The binder covers a surface made largely of loops, with exposed aromatic and aliphatic side chains flanked by charged ones, on an Immunity MXAN-0049 protein domain-containing protein from Enterobacterales.

Target sequence: MNFYTFSSFTFGDNLIYFLDPKSRLSCFFIWNEGDGKFLSYSRPKGKMPSVLSSDIFNLHDYFPASLGIPIFSKRAKAVFERKVSSEMSFYECAVENVTETMFLCKVNNYFSIIDEEASTFRELEDGSKLIDVPAYKCDREFFIARDSIYCERIIVSQQFVDLCNEEQLNIGFERC

Starting binder, a three-helix minibinder of 68 residues: SIERNVNALSRKYKLTDEEAEILRRMAYLAYELFKDDDDDDDDDDDDDFFFDLFDFLAKYLLRQYRRR

Computed backbone of the complex, before any changes:
Amino acid sequence: MNFYTFSSFTFGDNLIYFLDPKSRLSCFFIWNEGDGKFLSYSRPKGKMPSVLSSDIFNLHDYFPASLGIPIFSKRAKAVFERKVSSEMSFYECAVENVTETMFLCKVNNYFSIIDEEASTFRELEDGSKLIDVPAYKCDREFFIARDSIYCERIIVSQQFVDLCNEEQLNIGFERC
Amino acid sequence: SIERNVNALSRKYKLTDEEAEILRRMAYLAYELFKDDDDDDDDDDDDDFFFDLFDFLAKYLLRQYRRR
Repeated sequence: MNFYTFSSFTFGDNLIYFLDPKSRLSCFFIWNEGDGKFLSYSRPKGKMPSVLSSDIFNLHDYFPASLGIPIFSKRAKAVFERKVSSEMSFYECAVENVTETMFLCKVNNYFSIIDEEASTFRELEDGSKLIDVPAYKCDREFFIARDSIYCERIIVSQQFVDLCNEEQLNIGFERC
Repeated sequence: SIERNVNALSRKYKLTDEEAEILRRMAYLAYELFKDDDDDDDDDDDDDFFFDLFDFLAKYLLRQYRRR
């Protein structure tokens, strides 16, 4: 069973930066806490260093964000709502100087996908640990999932990649 | 300051020299984006504001950057 991550690393030039001073976004989207009610009256706004953001928006369907929450184009959202609707929920966001609405994605699956025995970990100064080199193992079928413990980690299945290619979405993937 | 926050996060996450340099680059970009937001000249928590932002950047870096 093949798993993939979004191919999203930049040195910051095309990253969409968000503020999350009370962790409201992280709590809802990453840690699966709260009901997201604030999103009904407050649209998150990101910023991007590149001045040609409308051109970048038109060329891509996935956008990396500083918070580790996927951002998708309207076109990609429409595809996923038709084909993956139970596993993904979408919430409007804006990017400064970009007129097109973009969508933050809540991943609704939380499964055990990290193989702790095969993964390596970095011990932090306070004695806690983070994944250094991840290894993945999962017997479940899904399109997209976060790890139930290391919730910042998202993987997609071969089915997800195949769907994106079939629908000609401009989204980059790296095989795990 | 940016350098103080980057140094603190480098210690917190035990960043390599290469990782710390990448974080520094991202932090300067992020600072330029948000330095004028809601400017309060007697707000002594400006370091906390940017520390939280840079902390997310450090976590992003640790998730996404891998050596070839």

All structures and shifts in binding are computed by a model, not measured. Each design is compared with the parent sequence, the best so far, and all changes are in the binder.

The first design, L15I+R25N+L33S, alters L15, which grazes target R122, R25, which rests on target F11, and L33, which lies against target Y17, K47 and P49. It ranks far worse, and no reliable binding arrangement emerges. Losing the well-packed L33 side chain is a plausible cause, though it is not tested alone.

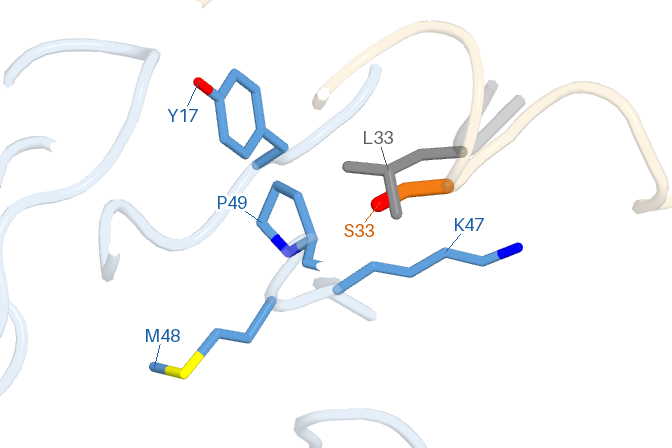
L33S beside target Y17, K47 and P49, with the old side chain gray, the new one orange and target residues blue. Here and below, any dashes link polar atoms that lie close in one sampled model; the description keeps to bonds found in a majority of the models.

In K14R+A30G+D52S, the original K14 skims target residues 122–125, A30 contacts target Y17, and D52 brushes target P21. The design ranks better and becomes the parent sequence. R14 settles against target L124, perhaps helped by its broad guanidinium group, while G30 and S52 make only light contact. Their contributions cannot be separated.

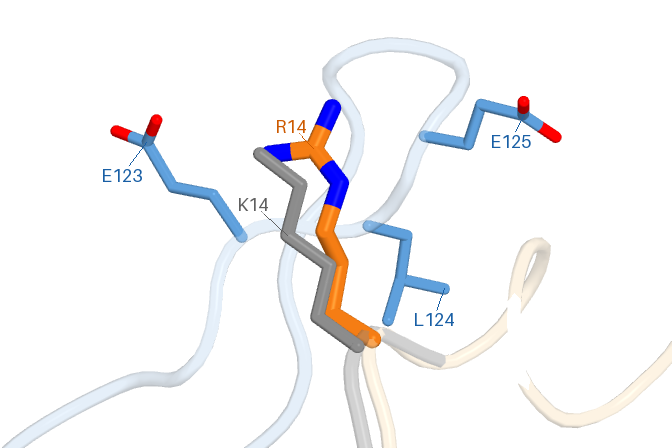
K14R with target E123, L124 and E125.

R14Y+K59H replaces the arginine on target L124 and a lysine paired with target E152. Predicted binding is much weaker. Y14 retains the L124 contact, but H59 forms no salt bridge, suggesting that the shorter, mostly neutral histidine is the costlier change.

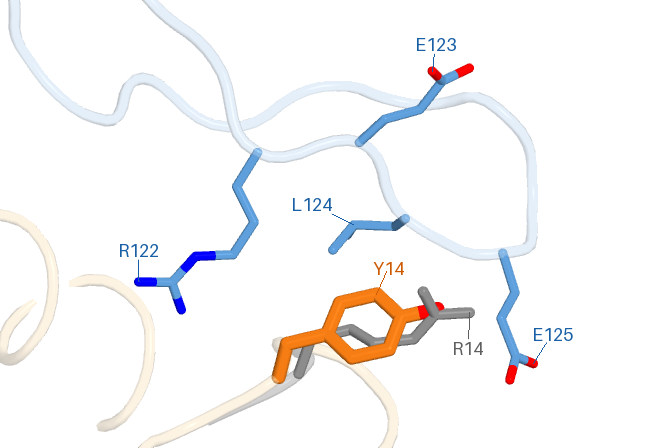
R14Y with target R122 through E125.

R14K+E19K changes the same arginine, along with the glutamate that pairs with target R122. This design ranks far worse. K19 has no stable partner, K14 makes only glancing contact, and the binder shifts, losing helix 2 contacts with target F11 and G12. A positive charge facing R122 probably adds to any cost of reverting position 14.

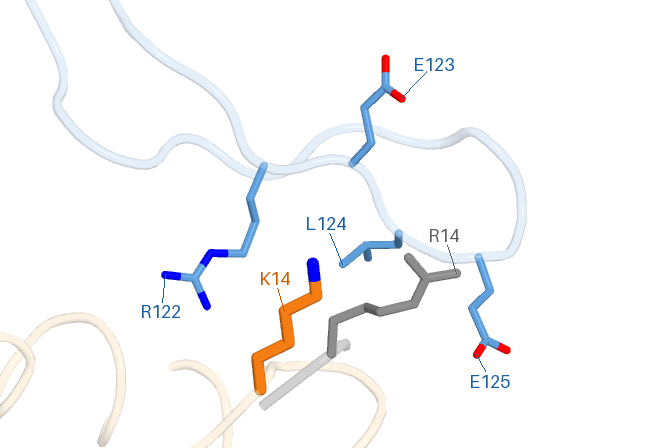
R14K with target R122 through E125.

D38L+F49I alters an aspartate with no lasting target contact and a helix 3 phenylalanine lying on target L19. The design is predicted to bind more tightly, and both changes are kept. I49 meets target L19 and P21, and L38 brushes L19, so aliphatic side chains appear to suit this nonpolar patch.

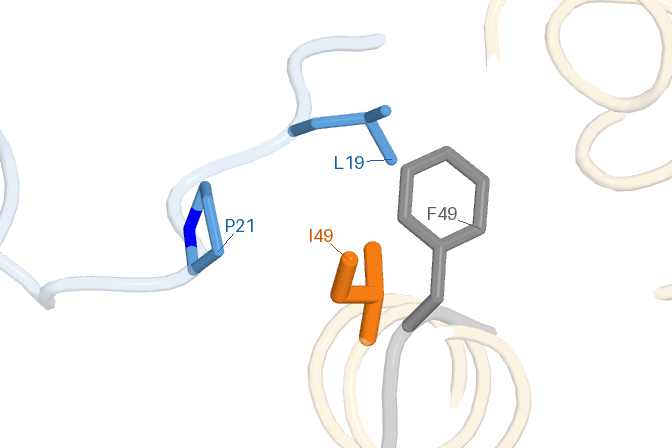
F49I with target L19 and P21.

R14M+I49L exchanges the residues resting on target L124 and on target L19 and P21, respectively. The ranking is about the same, and the parent sequence stays. M14 contacts target L124 and R122, with a backbone hydrogen bond to the latter, while L49 keeps only P21. Small gains and losses may cancel.

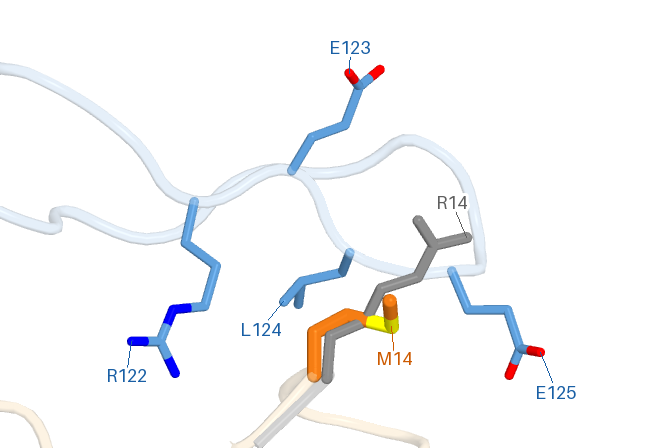
R14M with target R122 through E125.

In D37E+L57H, the old aspartate pairs with target K47 and the old leucine leans on target Y17. The design ranks far worse. E37 preserves the salt bridge, while H57 meets target L15 and hydrogen bonds to the backbone of target S66. Binder I49 loses its packing. A polar ring may fit poorly in this largely nonpolar region.

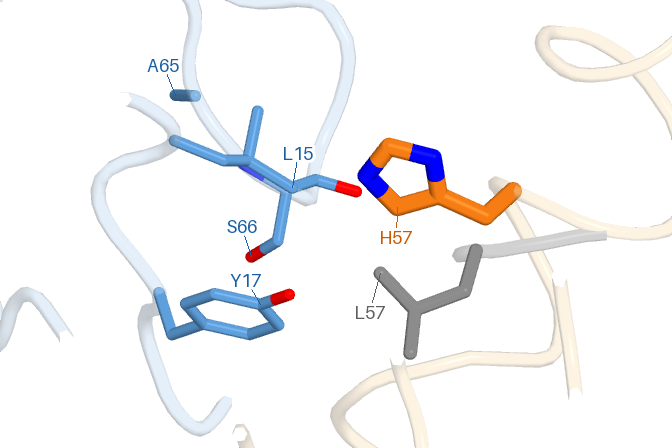
L57H with target L15, Y17, A65 and S66.

M26S+L62F+R66H replaces two residues in light contact, M26 near target F11 and L62 near target R122 and L130, plus an arginine paired with target E174. Much weaker binding is predicted. S26 bonds to the backbone of target G12 and F62 packs more closely, but salt bridges to target E174 and E152 disappear, which likely outweighs those gains.

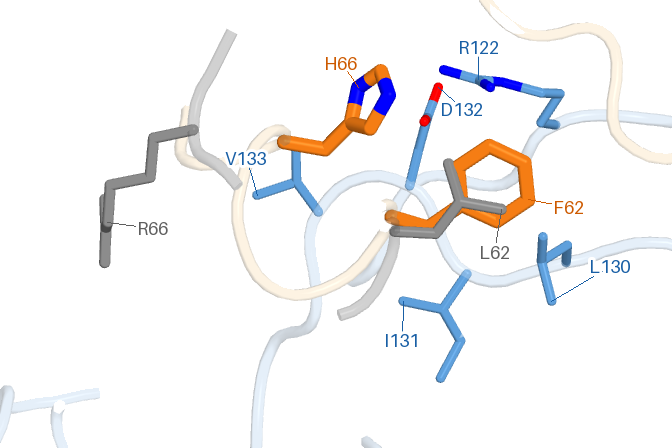
R66H and L62F with target R122, L130 and D132, the old binder overlaid on the new pose.

G30Y+L57I changes two neighbors of target Y17, the glycine grazing it and the leucine packed against it. The design ranks about level and is not kept. Y30 contacts target Y17, F18, L19 and S66 and adds hydrogen bonds, but the binder shifts and its residues 49 and 57 lose packing. Making room for the ring may cost what it gains.

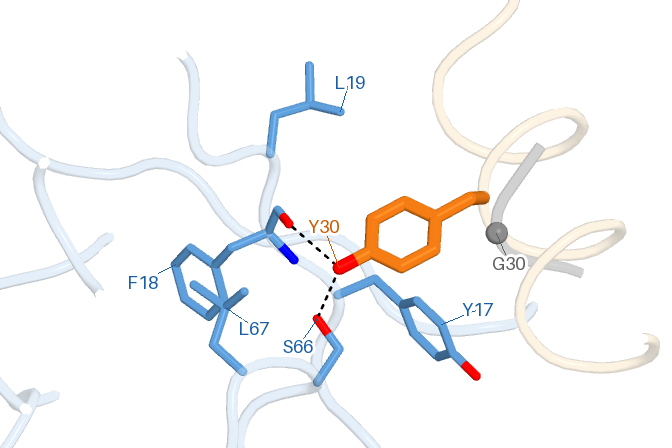
G30Y with target Y17, F18, L19 and S66.

E19D+Y65F shortens the partner of target R122 and removes the hydroxyl from a tyrosine on target F9. It ranks worse. Neither new residue holds a target contact, and aspartate is probably too short to reach R122 despite having the same charge as glutamate.

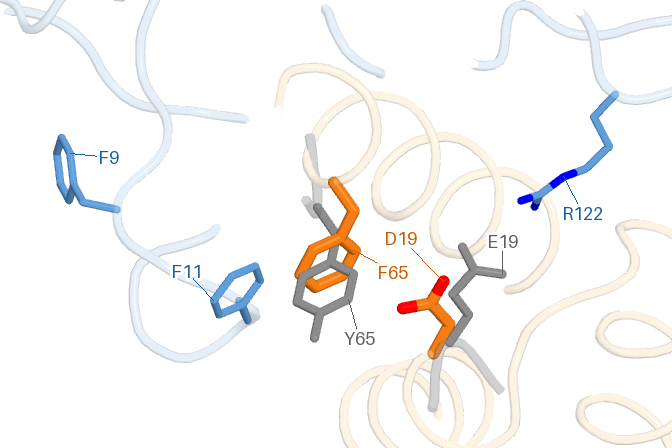
Y65F and E19D with target F9, F11 and R122.

F34K+R67P replaces a ring set against target Y17, F18, L19 and K47, and an arginine that pairs with target D132 close to target R122. The result ranks far worse. K34 loses Y17 and brings positive charge beside K47, while P67 makes no lasting contact. Either change could be responsible.

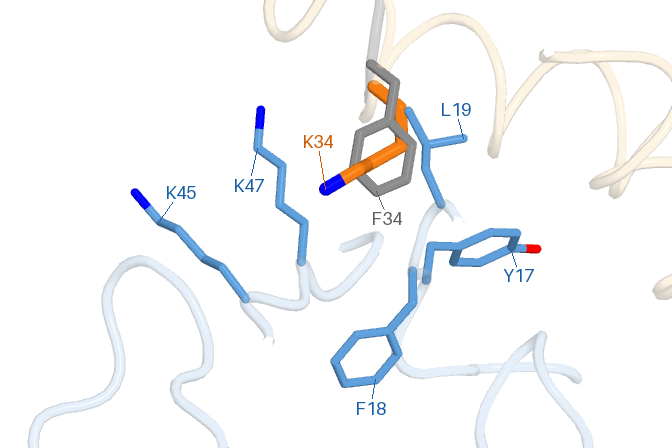
F34K with target Y17, F18, L19 and K47.

E19L+D37N substitutes neutral residues for the partners of target R122 and K47. The design is predicted to bind much more weakly. Binder L19 finds no stable contact, and N37 keeps only a hydrogen bond to K47, suggesting that at least one of these charge pairs matters.

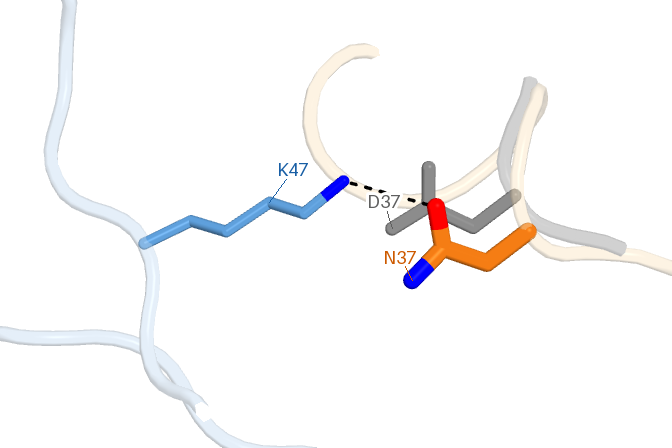
D37N with target K47.

E19D+L33Q+L53F alters the partner of target R122, the leucine against target Y17 and K47 through P49, and a leucine on target L19. It ranks far worse, and the binder cannot be placed with confidence. No contacts are available to explain this, although both designs with a polar residue at position 33 end this way.

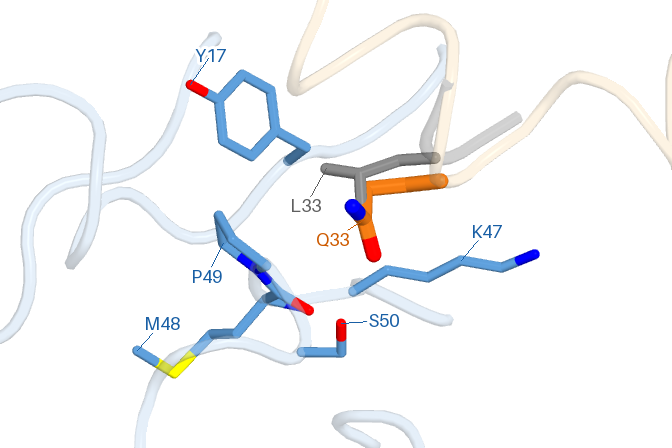
L33Q with target Y17, K47, M48 and P49.

F34V+Y65G exchanges two aromatic residues, one against target Y17 through L19 and K47, the other on target F9. Predicted binding weakens greatly. V34 reaches only L19, G65 has no stable contact, and helix 3 loses some packing. The smaller residues apparently cannot fill the space of the rings.

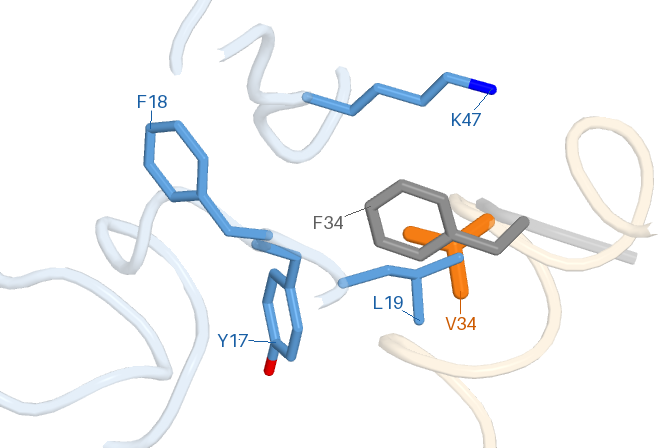
F34V with target Y17, F18, L19 and K47.

In L29E+K59R, the old leucine touches target G12 and P49, and the lysine pairs with target E152. This design ranks better and becomes the parent sequence. E29 stays on P49 and hydrogen bonds to target Y17, R59 maintains the salt bridge, and binder M26 settles on target F11. The bond to Y17 may help, but neither change is isolated.

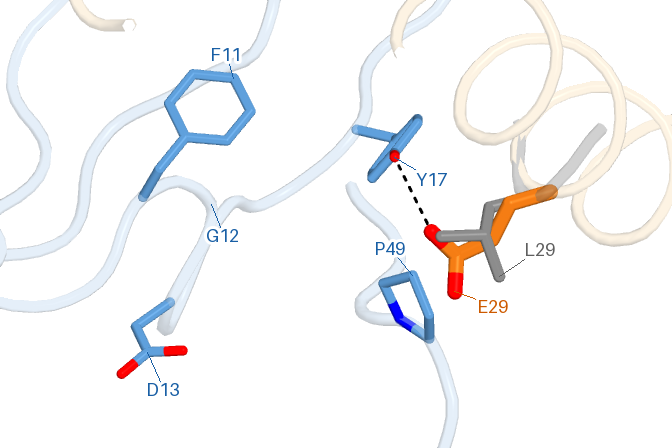
L29E with target G12, Y17 and P49.

R14Y+D37R replaces the arginine contacting target R122 and L124 and the aspartate paired with target K47. It ranks far worse. Y14 rests on R122 and R37 on target L19, while the K47 salt bridge and that between binder E19 and target R122 are lost. Charge reversal beside K47 is a likely contributor.

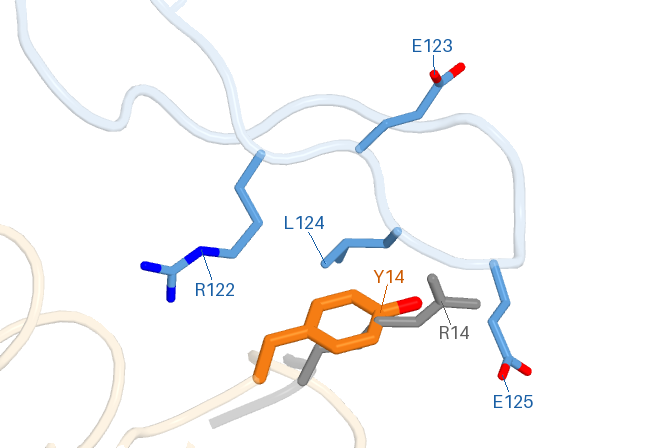
R14Y with target R122 through E125.

The best design overall carries K14R+L29E+A30G+D38L+F49I+D52S+K59R. It ranks far better than the start and has a confidently predicted interface.

Final sequence: SIERNVNALSRKYRLTDEEAEILRRMAYEGYELFKDDLDDDDDDDDDDIFFSLFDFLARYLLRQYRRR

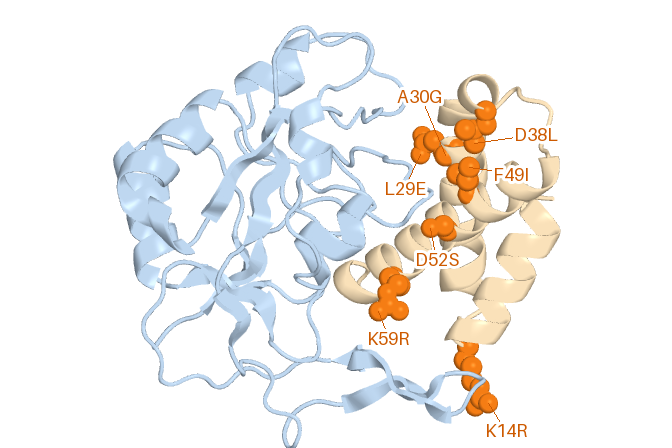
The final complex, with the target pale blue, the binder pale orange and side chains that differ from the start as orange spheres.

The predictions favor a nonpolar center on the binder: leucine at 33 and phenylalanine at 34 against the target surface around Y17 and K47, with aliphatic residues at 49, 53 and 57 along target Y17, L19 and P21. Around it they favor complementary charges with enough reach: glutamate at 19 for target R122, aspartate at 37 for target K47, arginine or lysine at 59 for target E152, and arginine at 66 for target E174. Glutamate at 29 can bond to target Y17, and arginine or methionine at 14 can cover target L124.

Because the changes come in groups, these preferences are inferences. The predictions argue against polar or smaller residues at 33 and 34, against removing or reversing the paired charges, and against new contacts gained at the expense of existing salt bridges.